# Substitutions in a minibinder against TusB

The surface this binder covered was mostly one helix of the target, where exposed hydrophobic side chains sat among acidic ones, plus part of the neighbouring strands. The target was the sulfurtransferase complex subunit TusB from Thalassotalea, and the binder was a helical miniprotein of 81 residues. All structures and outcomes here were computed, and none was tested experimentally.

Target sequence: MLHIIRQSPFQQDISHELACLLTSHDEVVLIDDGVYFCQCLHLQLLLDKSKTVYLVQEHAQARGISAAKGTLGITFDELSTLILEANKTLTWQT

Starting binder: SRYRREFRNFSLKLVEEFIARDPEAEGVRKEMEKLVDELVDAVFNKGMDQIDFHQQVAGKVSAKVKKFMKFLLPKLLRAFQ

A model of the two together, with the target as the first chain:
Amino acid sequence: MLHIIRQSPFQQDISHELACLLTSHDEVVLIDDGVYFCQCLHLQLLLDKSKTVYLVQEHAQARGISAAKGTLGITFDELSTLILEANKTLTWQT
Amino acid sequence: SRYRREFRNFSLKLVEEFIARDPEAEGVRKEMEKLVDELVDAVFNKGMDQIDFHQQVAGKVSAKVKKFMKFLLPKLLRAFQ
């Protein structure tokens, strides 16, 4: 499953809820305000419990956020492929 | 509205650009144009996020139309975030 995180952990921290749902085959993508997970210690929980944590480079750059260690930076083209090839997605937003 | 018209015109222009790059896509032109109309309706009439629209439709279209969606979505994200 691909989890699409659009909300900041500093507005609403879903890391514990998400960690309960994650399997080692699940992937996470940080988009929009979800890129603020790069500044949150709870990112490590997502990195530990998922196959990959993607970071949309353009959204991070627009917010002045440096990519966190362990995240995989992706373009809009790569994001589009992830979304269109995923068997199942779940979007986290407020 | 003007924003809806610009979004639609941009997307229809991308139908033409996709066919120019892959002439075999002419055979699915009407399907691609229908997809654009459904996308515009979903985003502007139903308030749906365009990422969610593409995910919901991806399993319901032919392989060639899915290639068009892979061409379309990143350009819309750049132009109309």
């Amino acid at each position: 499953m691909l989890h699409i995180i659009r909300q900041s952990p500093f507005q609403q921290d879903i890391s514990h809820e998400l960690a309960c749902l994650l399997t080692s085959h699940d992937e996470v993508v940080l988009i929009d305000d979800g890129v603020y997970f790069c500044q949150c210690l709870h990112l490590q929980l997502l990195l530990d419990k998922s196959k990959t944590v993607y970071l949309v480079q353009e959204h991070a750059q627009a917010r002045g956020i440096s990519a966190a260690k362990g995240t995989l930076g992706i373009t809009f083209d790569e994001l589009s492929t992830l979304i269109l090839e995923a068997n199942k997605t779940l979007t986290w937003q407020t | 509205s003007r924003y809806r018209r610009e979004f639609r015109n941009f997307s229809l222009k991308l139908v033409e650009e996709f066919i120019a790059r892959d002439p075999e896509a002419e055979g699915v032109r009407k399907e691609m144009e229908k997809l654009v109309d459904e996308l515009v309706d979903a985003v502007f009439n139903k308030g749906m996020d365009q990422i969610d629209f593409h995910q919901q439709v991806a399993g319901k279209v032919s392989a060639k139309v899915k290639k068009f969606m892979k061409f379309l979505l990143p350009k819309l994200l750049r132009a109309f975030q």

At the start, binder helix 4 ran along the target helix from Phe76 to Glu85. Binder helix 3 covered target Ile83, and Asp49, in the loop before it, formed a salt bridge with target Arg6. Each trial was built on the best design so far, called the parent, and compared with it.

## Trial 1: Q55F+A58V+L73E

Q55F+A58V+L73E probably left the binder holding the target far less tightly, according to the prediction. In the parent, Gln55 on helix 3 lay against target Ile83 and Thr89 and hydrogen-bonded to the Ala86 backbone. Binder Ala58, in a loop, touched target Leu84, and Leu73 on helix 4 met target Ser80. The variant could not be placed reliably. Phenylalanine cannot make glutamine's hydrogen bond, and glutamate may have been costly to bury.

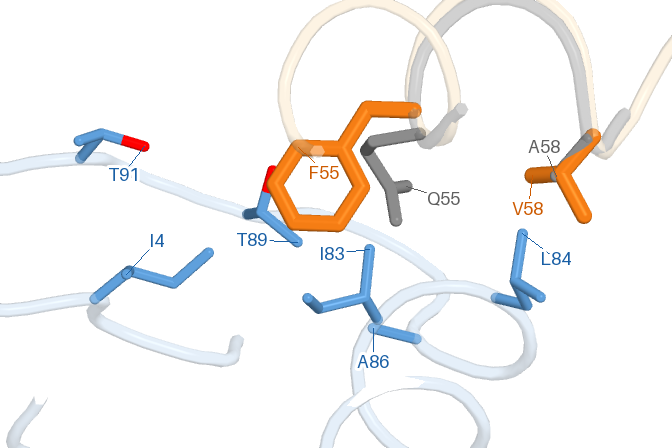
Q55F and A58V overlaid on the parent's pose, with old side chains gray, new ones orange and target residues, including Ile83, Leu84 and Thr89, blue. Here and below, any dashes link polar atoms that lie close in one sampled model; the text counts only contacts that most of the models share.

## Trial 2: Q55A+L73F+R78K

Here's what Q55A+L73F+R78K did to this binder: it sharply lowered predicted affinity. Arg78 on helix 4 had rested on target Phe76 and paired with Asp77. Lysine kept the charge but lacked the flat guanidinium group, alanine removed the Gln55 amide, and phenylalanine added bulk beside target Ser80. Any of these could explain why no clear binding mode emerged.

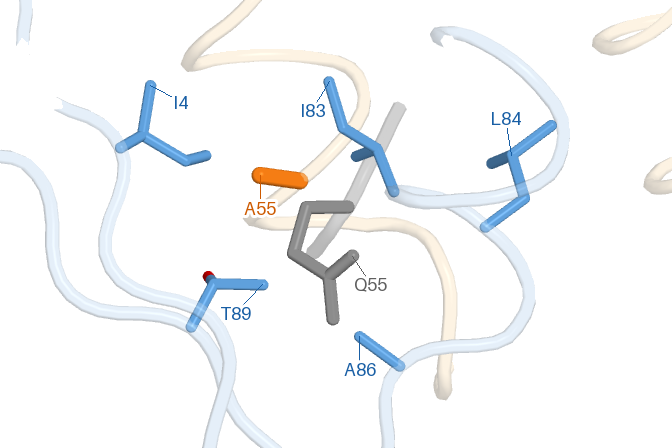
Q55A with target Ile83, Ala86 and Thr89.

## Trial 3: Q55R+L77V

The predicted binding call for Q55R+L77V was a large loss. Leu77 on helix 4 had leaned on target Phe76, and the variant's contacts were uncertain. Valine is shorter and less comfortable in a helix, while arginine may have been too long for the space Gln55 occupied.

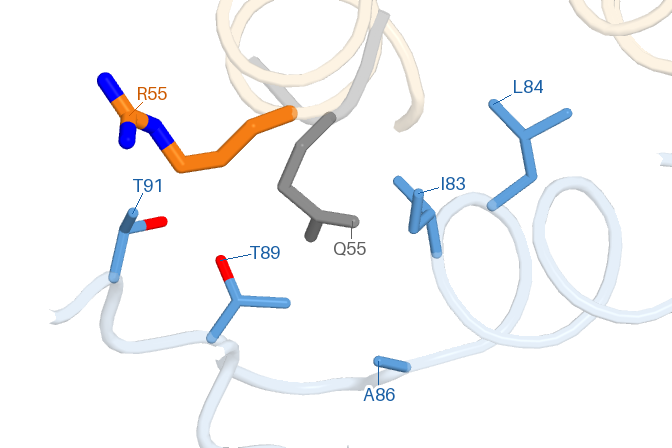
Q55R overlaid on the parent's pose, near target Ile83, Thr89 and Thr91.

## Trial 4: I51K+Q55N+K66H

The modelled interface after I51K+Q55N+K66H was plausibly much less stable. Ile51 on helix 3 had made a hydrophobic contact with target Ile83. Lys66 on helix 4 had bonded to the target's Leu84 backbone and paired with Glu85. With no dependable complex to inspect, likely causes were a charge at a greasy contact, a shorter amide at 55 and a mostly neutral histidine facing an acid.

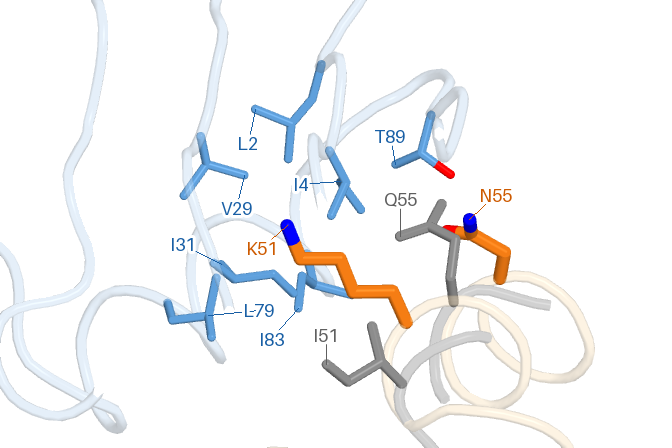
Q55N and I51K overlaid on the parent's pose, near target Ile4, Ile31 and Ile83.

## Trial 5: P74Y+L77A

The computed outcome of P74Y+L77A for engagement of the target was a heavy loss. Pro74 on helix 4 had nestled among target Phe76, Asp77 and Ser80. Tyrosine may not have fitted there, and alanine at 77 stripped away most of a side chain that covered Phe76. The variant found no convincing position.

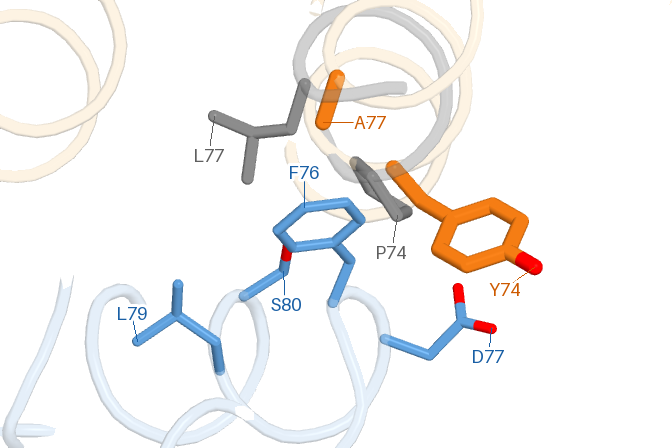
P74Y and L77A overlaid on the parent's pose, beside target Phe76, Asp77 and Ser80.

## Trial 6: D49N+L73Y+L77M

D49N+L73Y+L77M was predicted to leave the binder much more loosely bound. Asparagine removed the charge that binder Asp49 had offered target Arg6. The leucines facing target Ser80 and Phe76 became a bulky tyrosine and a flexible methionine. The new arrangement was too uncertain to separate lost charge from disturbed packing.

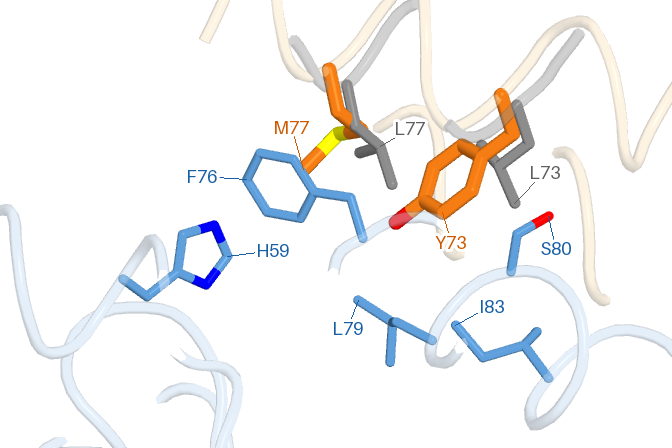
L73Y and L77M with target Phe76, Leu79 and Ser80.

## Trial 7: P74E+Q81D

What P74E+Q81D did was cut expected affinity steeply. The binder's terminal Gln81 had only grazed target His59 and Phe76, whereas Pro74 sat directly against target Asp77. No trustworthy placement resulted, perhaps because the added acids were repelled by that aspartate or because proline's compact fit was gone.

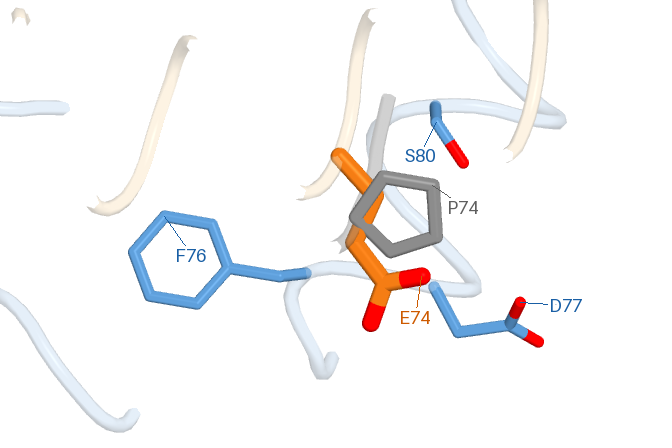
P74E with target Phe76, Asp77 and Ser80.

## Trial 8: D52L+Q55S

For D52L+Q55S, the computed binding call was a large loss. Asp52 on helix 3 had merely brushed target Thr91, and serine was probably too short to reproduce the contacts of Gln55. The complex was again poorly defined. Every replacement of Gln55 so far had fared badly, though none was made alone.

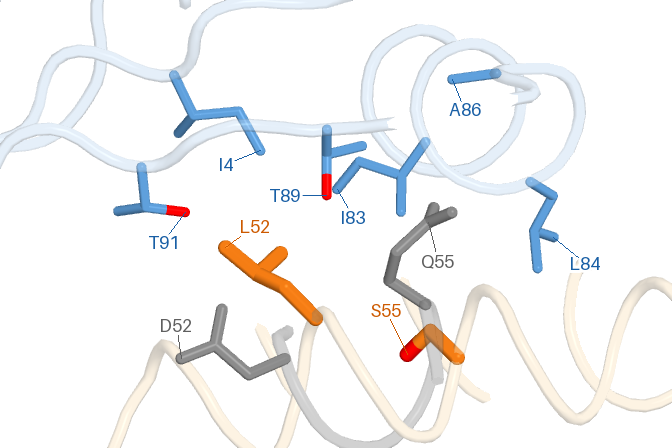
Q55S and D52L with target Ile83, Thr89 and Thr91.

## Trial 9: L77E+R78I

After L77E+R78I, the predicted interface was plausibly far less stable. Both original residues had covered target Phe76, and neither replacement could be located with confidence. Putting a carboxylate beside that ring while removing the positive partner of target Asp77 looked like a poor match for a hydrophobic patch with acidic edges.

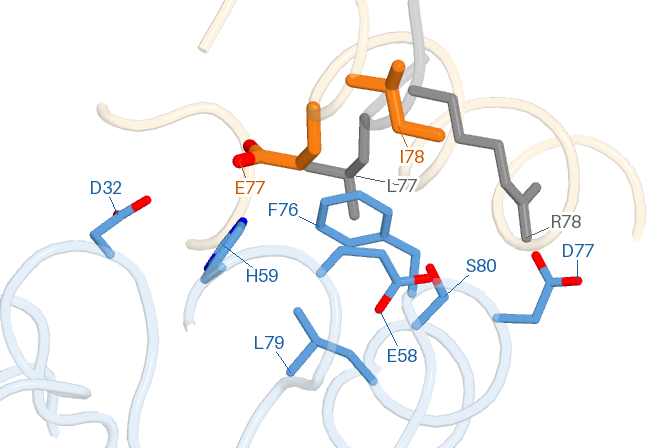
L77E and R78I with target Glu58, Phe76 and Asp77.

## Trial 10: S11A+L77F

The modelled outcome of S11A+L77F for target engagement was a large loss. Ser11 on helix 1 had no lasting contact with the target, and phenylalanine kept position 77 hydrophobic opposite target Phe76. The variant lacked a reliable bound position, and the contacts did not explain why.

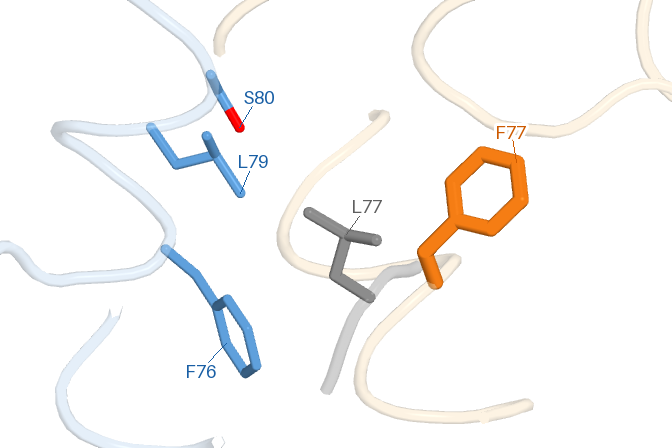
L77F overlaid on the parent's pose, beside target Phe76, Leu79 and Ser80.

## Trial 11: Y3E+L77F

Y3E+L77F probably left the binder holding the target more tightly, according to the prediction, and this variant became the parent. Where Leu77 had reached only target Phe76, Phe77 also reached Leu79 and Ile83, suggesting that the larger ring covered more of the hydrophobic patch. Position 3 on helix 1 made no persistent target contact before or after. Since L77F had fared badly alongside S11A, its partner substitution evidently mattered, and the gain belonged to the pair.

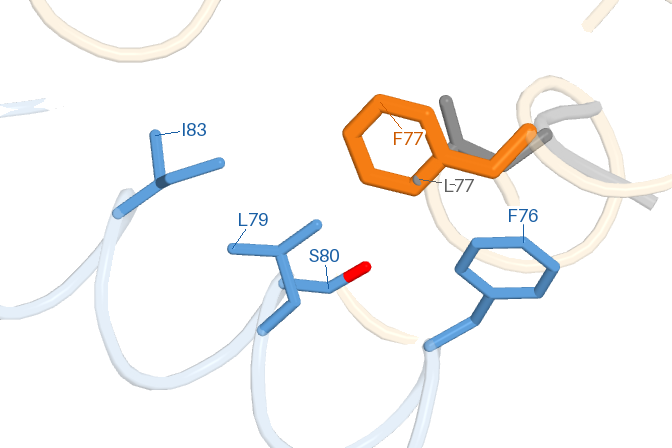
L77F with target Phe76, Leu79 and Ile83.

## Trial 12: R21E+H54N+Q56E

Here's what R21E+H54N+Q56E did to the new parent: it greatly lowered predicted affinity. His54 on helix 3 had skimmed target Leu84, while Arg21 on helix 1 and Gln56 on helix 3 had no regular target partner. Such slight contacts could not account for the binder's placement becoming uncertain.

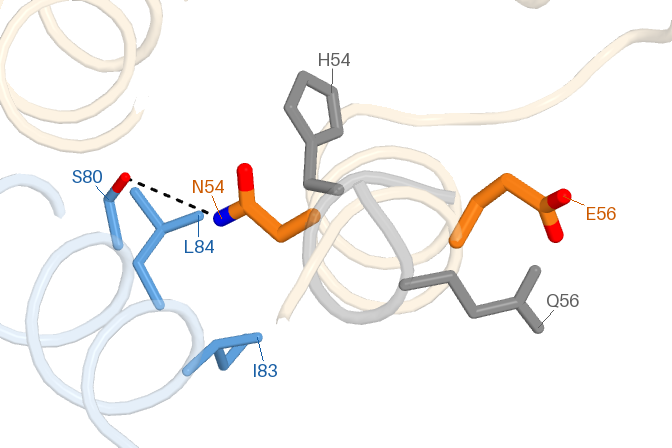
H54N and Q56E with target Ser80, Ile83 and Leu84.

## Trial 13: D37E+H54N

The binding call for D37E+H54N was a large predicted loss. Asp37 on helix 2 had not engaged the target, and glutamate only lengthened it. Losing the light touch of His54 on target Leu84 was a possible cause, but there was no credible complex in which to check.

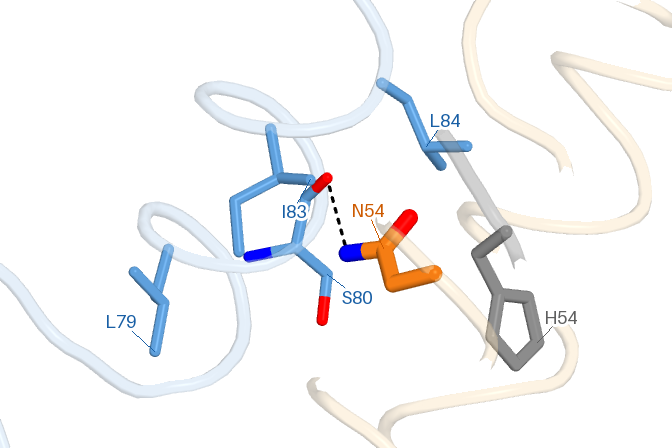
H54N with target Leu79, Ser80, Ile83 and Leu84.

## Trial 14: E31D+H54N

The computed interface after E31D+H54N was plausibly much less stable. Glu31, also on helix 2 and without a steady target contact, was shortened with its charge intact. Once more a variant carrying Asn54 failed to settle on the target, for no reason evident from the contacts.

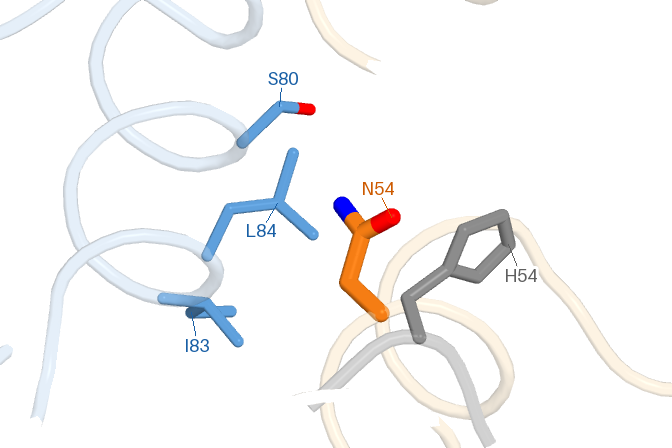
H54N with target Ser80, Ile83 and Leu84.

## Trial 15: Q50P+H54N+Q56E

The predicted outcome of Q50P+H54N+Q56E for engagement of the target was a large improvement, and all three substitutions were carried forward. In place of histidine's glancing contact, Asn54 hydrogen-bonded to the target's Ser80 backbone and lay against Ile83.

Positions 50 and 56 still made no steady target contact, but their neighbours changed partners. Binder Ile51 moved from target Ile83 to Arg6 and Ile31, and binder Asp52 gained a salt bridge with Arg6. Packing was lost between binder Gln55 and target Thr89, and between binder Lys66 and target Leu84.

Trial 12 had also included H54N+Q56E, so the difference lay in adding Pro50, keeping Arg21, or both. Proline often suits the first turn of a helix, and may have set helix 3 where the short asparagine could be useful.

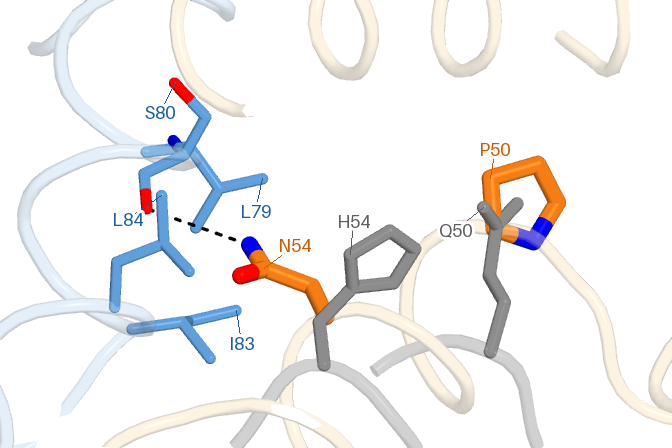
H54N and Q50P with target Ser80, Ile83 and Leu84.

## Trial 16: M69L+R78A

M69L+R78A was expected to leave the binder far less tightly bound, and was not kept. Met69 on helix 4 had rested against target Leu84, and Arg78 in this parent lay on Phe76 without its earlier salt bridge. The variant's position was unresolved. Alanine probably uncovered the aromatic ring, and branched leucine may have fitted less well than methionine.

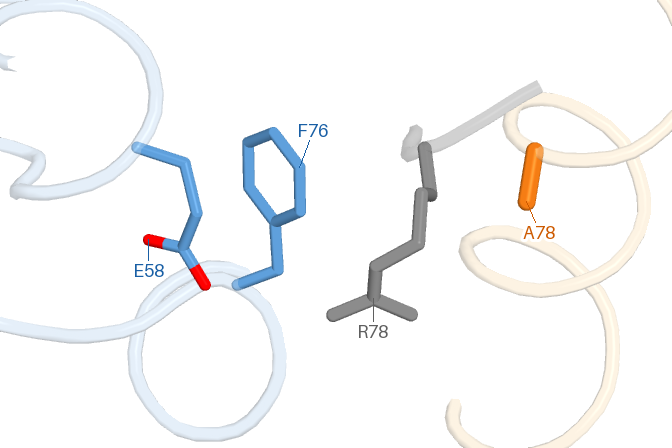
R78A overlaid on the parent's pose, near target Glu58 and Phe76.

## The final design and what TusB wants

The best design came from trial 15 and carried Y3E+Q50P+H54N+Q56E+L77F. Its predicted binding was far better than the starting binder's, with a confidently modelled interface.

Final binder: SRERREFRNFSLKLVEEFIARDPEAEGVRKEMEKLVDELVDAVFNKGMDPIDFNQEVAGKVSAKVKKFMKFLLPKLFRAFQ

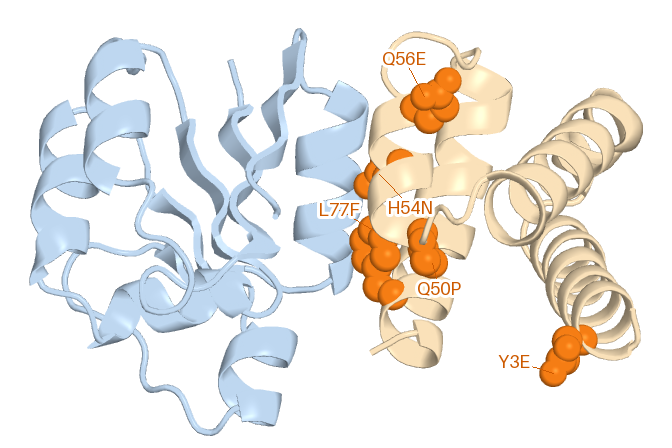
The whole final complex, with the target pale blue, the binder pale orange and side chains that differ from the start as orange spheres.

The predictions favored hydrophobic cover along the target helix. Binder Phe77 met target Phe76, Leu79 and Ser80, with compact Pro74 and long Arg78 also against Phe76. Binder Ala58, Met69 and Leu73 surrounded target Leu84.

Around that core, they favored complementary charges and well-placed amides. Binder Asp49 and Asp52 paired with target Arg6, with Ile51 packed alongside, and binder Lys66 and Lys70 paired with target Glu85. Binder Gln55 ended up hydrogen-bonded to target Thr89 and Thr91, while Asn54 and Gln81 reached the target backbone at Ser80 and Glu58, respectively.

The predictions went against variants that replaced Gln55 or Pro74, shrank position 77, or put acids at 73, 74 or 77, although each change came with others. Context mattered for the retained substitutions too: Phe77 was favored when introduced with Glu3, and Asn54 only with Pro50 and Glu56, so each group is best kept together.